# Mutating a nanobody against a PilZ domain-containing protein

The target is a PilZ domain-containing protein from Methylobacterium.

Target sequence: MQEERRIEPRTDTLKTGRLLIPGKREMFFCLTHNLSARGAKIEVEDPMRVPDEFDLVATEGAAMLRCRVLWRIGTKIGVVFI

Starting nanobody, numbered sequentially along the chain: QVQLQESGGGLVQPGGSLRLSCAASGRTISGYVASWFRQAPGKEREFVAVAPGRGLDNFYADSVQGRFTVSRDDAKNTVYLQMNSLKPEDTAVYYCAIKTARLSTNEYQYWGQGTQVTVSS

Structure prediction before any mutation:
């Protein structure tokens, strides 16, 4: 029996999200790219203000997800959901 | 305790292709974020590509986007960089590097010795 591997292409859709710093009231707008069940690529205006772990509301109305930063390049940050 | 060895560099004409390999020994790379960097003569080392693993998307420097593809085979403990449509400005020593997920900065724990890529007529 042939197993069909459906590889859905990830559409590069830009969605507005909110980045929240644990234990603080600061909230930043961000752009969320390549959102999946395991992680995302996030674009922020000032990546130096983003800690190594933070909370993300990846799109409007979405649940809050705890993120760990895996890499930072320019204004872009790659995260895994923990 | 991890040793990285790059291979696959060489001399190639503009428009050509090369595939770099980075073989790891000592530990499995499955828990590590893997990246490629390069350094041209007289320049600082620069980021090329990252393969974070964990089913997460790869990411590329603007200068190589669409031409280079990073991949990893955790079972073979190896990271690859497929380089297509090579240009003279891609001439550099290419390094692979890995870090654990807990090190979220550009601080990579293990580095290879590098492999030379030269793109010239």
């Amino acid at each position: 029996m042939q197993e069909e591997r459906r590889i859905e292409p990830r559409t590069d859709t830009l969605k507005t999200g909110r980045l929240l710093i644990p234990g603080k009231r600061e909230m930043f707008f961000c752009l969320t790219h390549n959102l999946s069940a395991r992680g995302a690529k996030i674009e922020v205006e000032d990546p130096m203000r983003v800690p190594d772990e933070f909370d993300l509301v990846a799109t409007e109305g979405a649940a809050m997800l705890r993120c760990r930063v895996l890499w930072r390049i320019g204004t872009k940050i790659g995260v895994v959901f923990i | 305790q991890v040793q990285l060895q790059e291979s696959g560099g060489g001399l190639v004409q503009p428009g050509g292709s090369l595939r770099l390999s980075c073989a790891a020994s000592g530990r499995t790379i499955s828990g590590y974020v893997a990246s490629w960097f390069r350094q041209a003569p007289g320049k600082e080392r620069e980021f090329v590509a990252v393969a974070p693993g964990r089913g997460l998307d790869n990411f590329y420097a603007d200068s190589v986007q669409g031409r280079f593809t990073v991949s990893r085979d955790d079972a073979k403990n190896t990271v690859y960089l497929q380089m297509n449509s090579l240009k003279p400005e891609d001439t550099a020593v290419y390094y692979c590097a890995i870090k654990t997920a807990r090190l979220s900065t550009n601080e990579y724990q293990y580095w290879g010795q590098g492999t030379q890529v030269t793109v010239s007529s």

All structures and outcomes here are computed predictions, and none has been confirmed by experiment.

## Round 1: Asp57 to His

What happens when the nanobody's Asp57, in CDR2, becomes histidine?

Predicted binding is essentially unchanged, so the starting design remains the baseline. Both side chains lie against the target's Asn34 and hydrogen-bond to it, suggesting that this contact needs no negative charge.

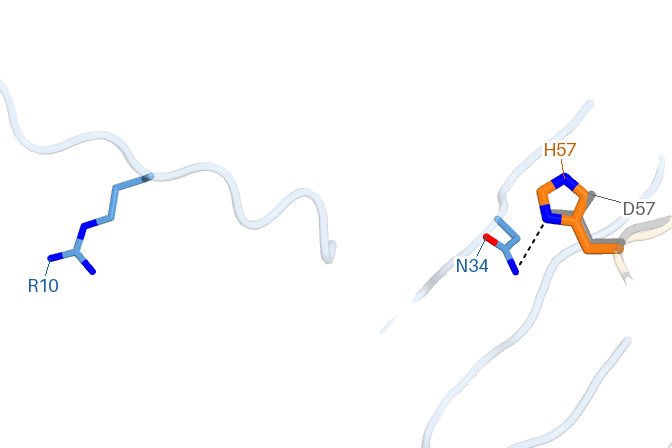
Asp57 (gray) to His (orange), with the target's Arg10 and Asn34 in blue. These views use one predicted model apiece and draw its polar contacts as dashes; only those that persist from model to model count as bonds in the text.

## Round 2: Arg54 to Leu

How does leucine compare with arginine at CDR2 position 54?

Predicted binding is stronger, and Leu54 joins the baseline. The backbone hydrogen bond to the target's Arg38 survives, while leucine adds contact with the target's Val80. That hydrophobic pairing probably helps, as may removing a positive charge near Arg38.

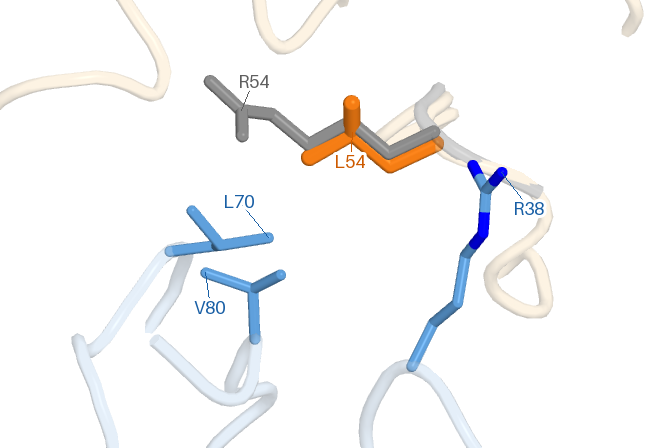
Arg54 to Leu, with target residues Arg38, Leu70 and Val80.

## Round 3: Leu56 to Gly

What follows when CDR2's Leu56 becomes glycine?

Computed binding drops sharply. Leucine rests against the target's Arg38, Gly39 and Val80, whereas glycine only grazes Leu70 and Val80. The nanobody's Pro52 gains contact with Leu70, but Leu54 loses its hold on Arg38 and Val80, and Asp57 its bond to Asn34. Leu56 seems to support the surrounding loop.

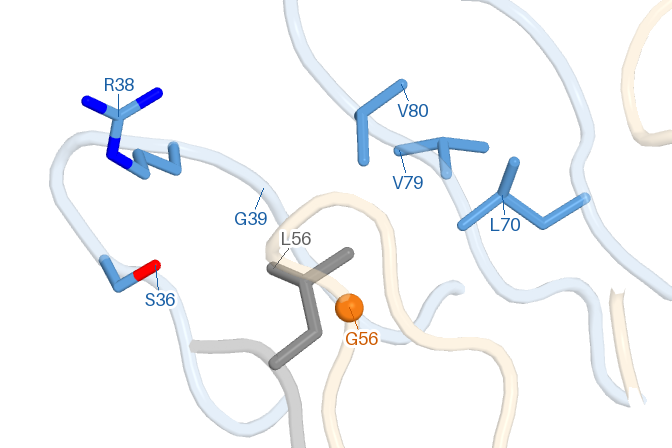
Leu56 to Gly, with target residues including Arg38, Gly39, Leu70 and Val80.

## Round 4: Leu54 to Phe

How does an aromatic ring fare at position 54?

It brings a predicted loss. Phenylalanine gives up leucine's backbone bond to the target's Arg38 and only skims Arg38, Leu70 and Val80. Hydrophobicity alone appears insufficient, perhaps because the rigid ring fits poorly.

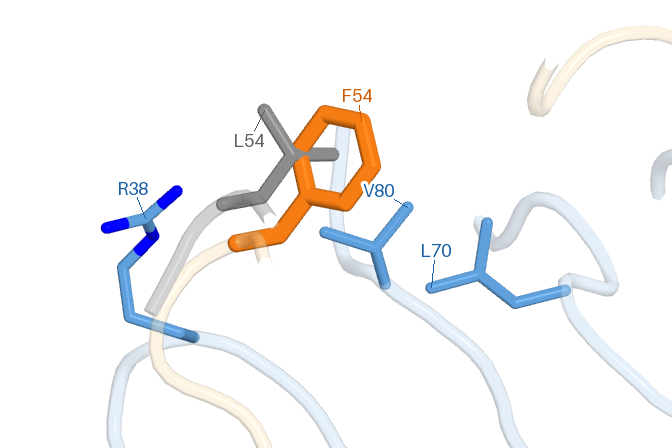
Leu54 to Phe, with target residues Arg38, Leu70 and Val80.

## Round 5: Ser104 to Lys

What does lysine do in place of CDR3's Ser104?

Predicted binding is weaker. Serine nestles against the target's Asp52 and hydrogen-bonds to its backbone, while lysine hardly meets it despite their opposite charges. The nanobody's Leu54 also loses Val80, and Asp57 its bond to Asn34. A short side chain may fit better here.

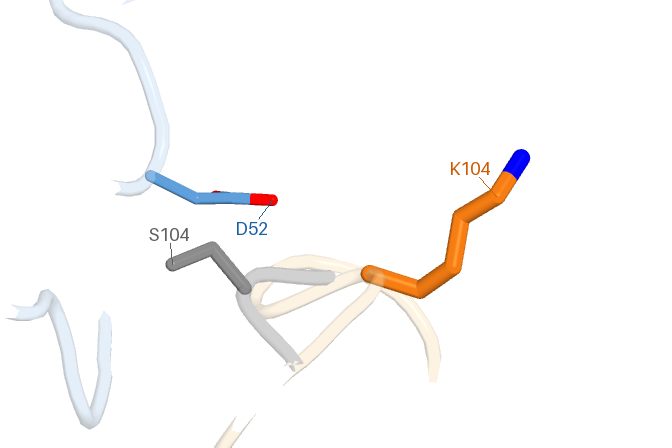
Ser104 to Lys near the target's Asp52, with the old binder laid onto the new pose.

## Round 6: Leu54 to Gly

What is the effect of glycine at position 54?

Computed binding goes down. The backbone still bonds to the target's Arg38, but the Val80 contact disappears, and the nanobody's Pro52 leaves the target's Trp71. This suggests that leucine's side chain itself contributes, beyond simply replacing arginine.

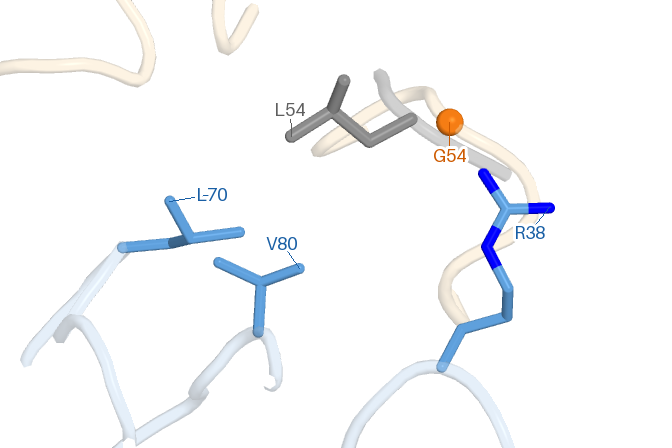
Leu54 to Gly, with target residues Arg38, Leu70 and Val80.

## Round 7: Leu54 to Val

Where does valine at position 54 leave the design?

The result is a predicted loss. Valine preserves the backbone bond to the target's Arg38 but misses Val80. One carbon shorter than leucine, it probably lacks the reach.

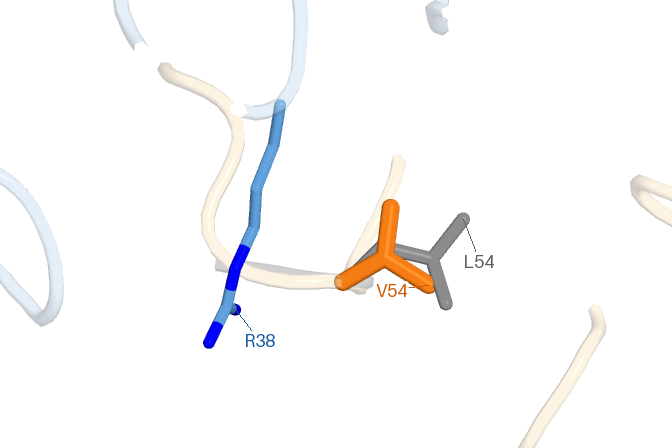
Leu54 to Val near the target's Arg38, with the old binder laid onto the new pose.

## Round 8: Thr105 to Val

What comes of swapping CDR3's Thr105 for the similarly shaped valine?

Predicted binding weakens. Threonine makes no consistent contact with the target, and valine merely brushes the target's Asp52. The contacts leave this loss unexplained.

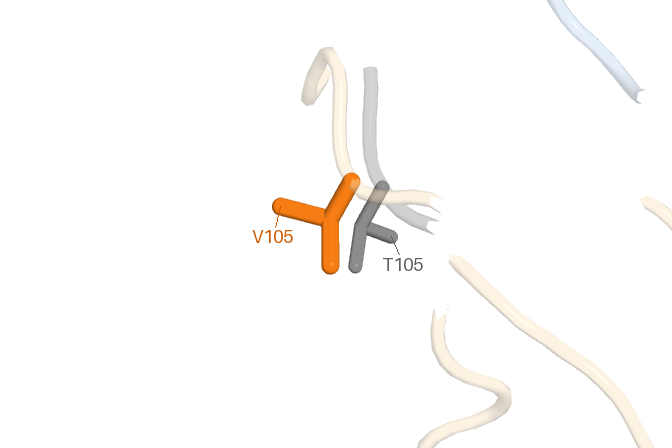
Thr105 to Val, with the old binder laid onto the new pose and no target residue near enough to draw.

## Round 9: Leu54 to Asn

How does asparagine, polar and near leucine's size, do at position 54?

Computed binding falls. The backbone bond to the target's Arg38 and the Val80 contact both go, leaving a faint touch on Arg38. Together, the variants suggest that this position needs both leucine's shape and its nonpolar character.

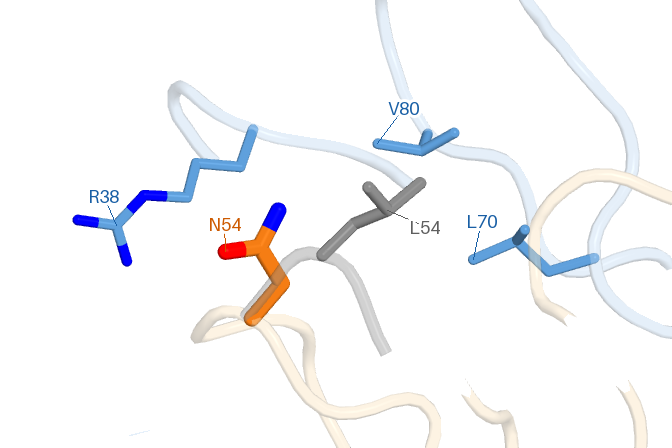
Leu54 to Asn, with target residues Arg38, Leu70 and Val80.

## Round 10: Val50 to Arg

What happens when CDR2's Val50 becomes arginine?

The predicted loss is large. Valine sits against the target's Trp71, but the arginine variant cannot be placed reliably on the target, so its contacts are unknown. A long, charged side chain plausibly disrupts this close hydrophobic fit.

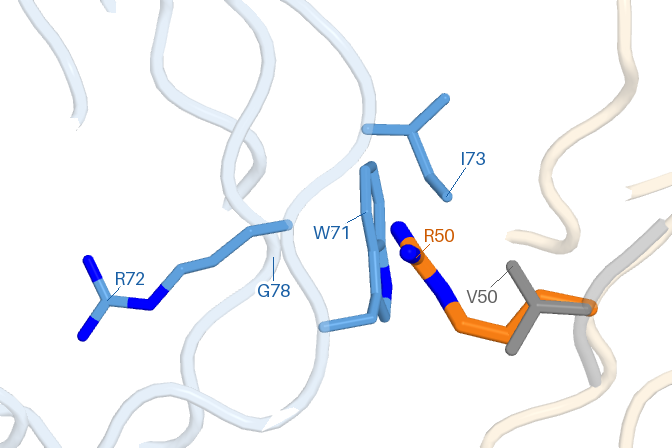
Val50 to Arg, laid onto the earlier design's pose, with target residues Trp71, Arg72, Ile73 and Gly78.

## Round 11: Leu56 to Val

What difference does valine make at position 56?

Predicted binding holds about level, and the baseline keeps leucine. Valine retains the target's Val80 and trades Arg38 and Gly39 for Leu70, while the nanobody's Ser104 gains a hydrogen bond to Asp52. Unlike glycine, valine apparently supplies enough hydrophobic surface.

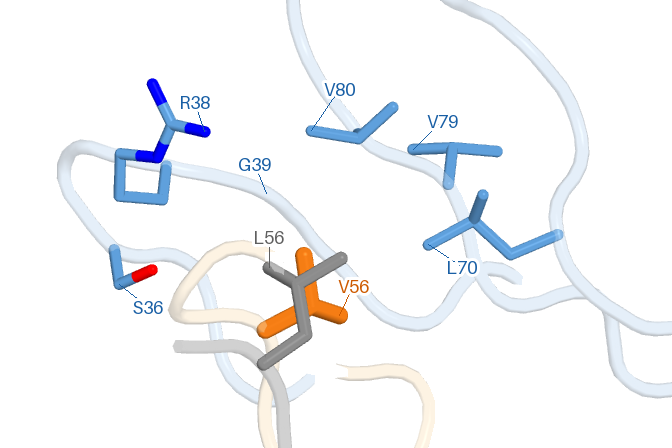
Leu56 to Val, with target residues including Arg38, Gly39, Leu70 and Val80.

## Round 12: Leu56 to Tyr

And how does tyrosine fare at position 56?

Predicted binding is much weaker, and no dependable binding arrangement emerges. The space leucine occupies beside the target's Arg38, Gly39 and Val80 may be too tight for a large ring with a polar tip.

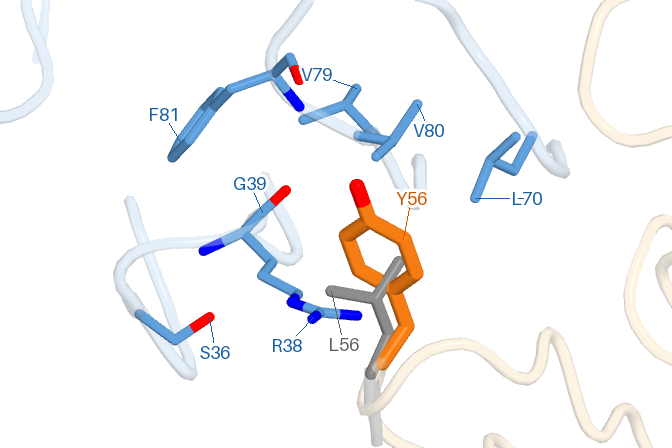
Leu56 to Tyr, laid onto the earlier design's pose, with target residues including Arg38, Gly39 and Val80.

## Round 13: Asn106 to Lys

What results from replacing CDR3's Asn106 with lysine?

It yields a predicted gain, and Lys106 joins Leu54 in the baseline. Asparagine only brushes the target's Arg72, and lysine has no lasting partner on the target, so direct contacts do not account for the improvement.

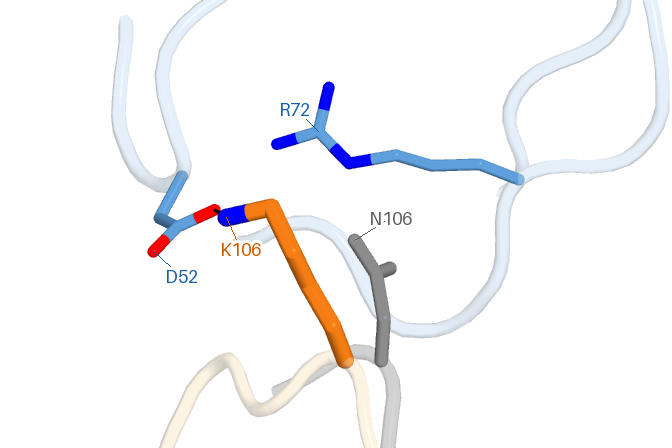
Asn106 to Lys, with target residues Asp52 and Arg72.

## Round 14: Lys99 to Asn

What changes when CDR3's Lys99 becomes asparagine?

Computed binding goes down steeply. Lysine hydrogen-bonds to the backbone of the target's Leu70, while the shorter asparagine finds no regular partner. Elsewhere, the nanobody's Leu54 loses Val80, Arg102 its backbone bond to Arg68, and Ser104 its close fit against Asp52. Lysine's long reach probably anchors the wider interface.

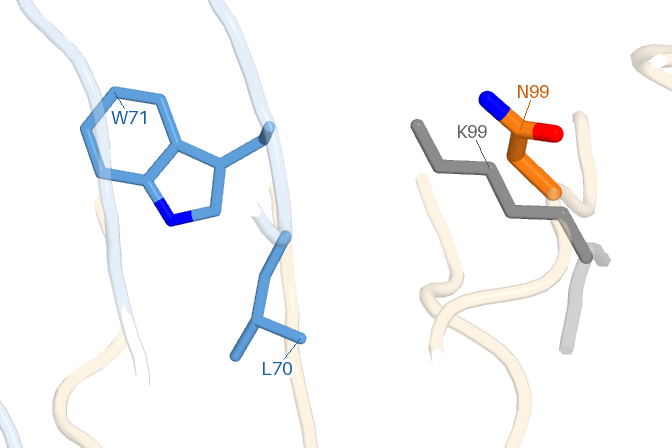
Lys99 to Asn, with target residues Leu70 and Trp71.

## Round 15: Ser104 to His

How does histidine compare with serine at position 104?

Predicted binding is weaker. In the current baseline, serine touches the target's Asp52 and bonds to the backbone of Val69. Histidine keeps Asp52 but exchanges the Val69 bond for contact and a hydrogen bond with Glu53, and the nanobody's Lys106 now meets Asp52. As with lysine here, the larger residue loses a bond to the target's backbone, which may outweigh the new contacts.

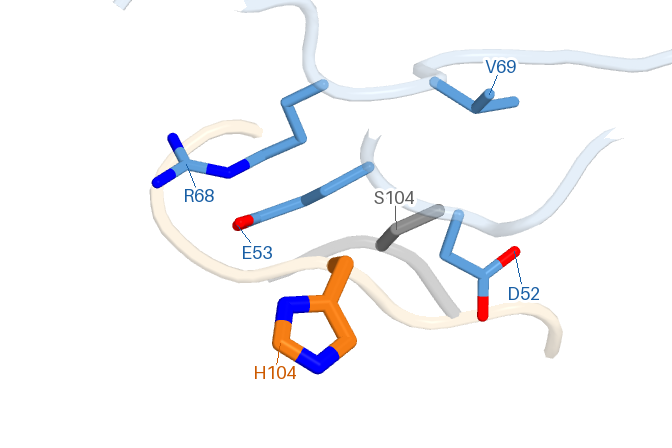
Ser104 to His, with target residues Asp52, Glu53, Arg68 and Val69.

## Round 16: Gly55 to Phe

What does phenylalanine do in place of CDR2's Gly55?

Computed binding declines. Glycine scarcely reaches the target's Arg38, whereas phenylalanine lies against it. The nanobody's Asp57 also gains a salt bridge with Arg10, and Ser104 a bond to the backbone of Asp52. These additions do not explain the loss, though the loop may need glycine's flexibility.

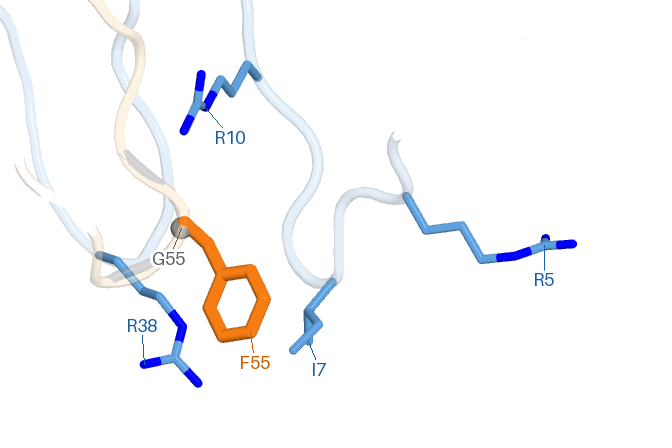
Gly55 to Phe, with the old binder laid onto the new pose and target residues Arg5, Ile7, Arg10 and Arg38.

## The resulting design

The best design carries Arg54 to Leu and Asn106 to Lys. Its predicted binding is much stronger than the starting nanobody's, and its modelled interface has moderate confidence.

Final sequence: QVQLQESGGGLVQPGGSLRLSCAASGRTISGYVASWFRQAPGKEREFVAVAPGLGLDNFYADSVQGRFTVSRDDAKNTVYLQMNSLKPEDTAVYYCAIKTARLSTKEYQYWGQGTQVTVSS

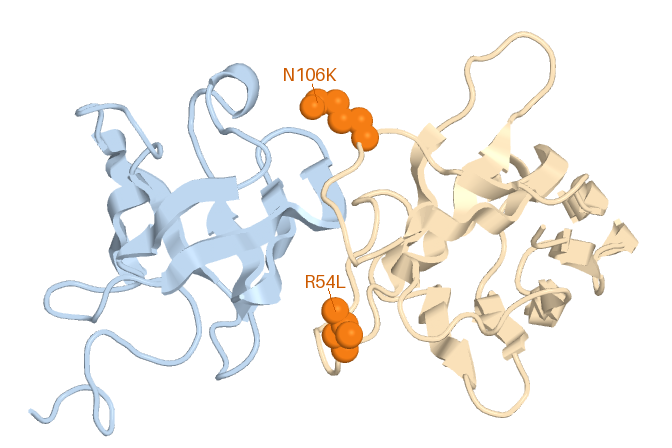
The final complex, with the target pale blue, the nanobody pale orange and the mutated side chains as orange spheres.

## What this target wants from a binder

The predictions favor hydrophobic side chains of measured size against the target's strands around Leu70, Trp71 and Val80. On the nanobody, that means valine at 50, leucine at 54, and leucine or valine at 56. The nanobody's Val33, Phe47, Pro52 and Phe59 also cover this face, though their roles are untested.

They also favor hydrogen bonds to the target's backbone, from a long lysine at 99 to Leu70 and from a small serine at 104 to Val69 or Asp52. Position 57 accepts aspartate or histidine beside the target's Asn34. Lys106 and Thr105 are preferred for reasons the contacts do not reveal.

The predictions argue most strongly against arginine at 50, glycine or tyrosine at 56, and asparagine at 99. They also disfavor aromatic, shorter or polar residues at 54, phenylalanine in place of Gly55, and larger residues at 104, even when a mutation adds contacts.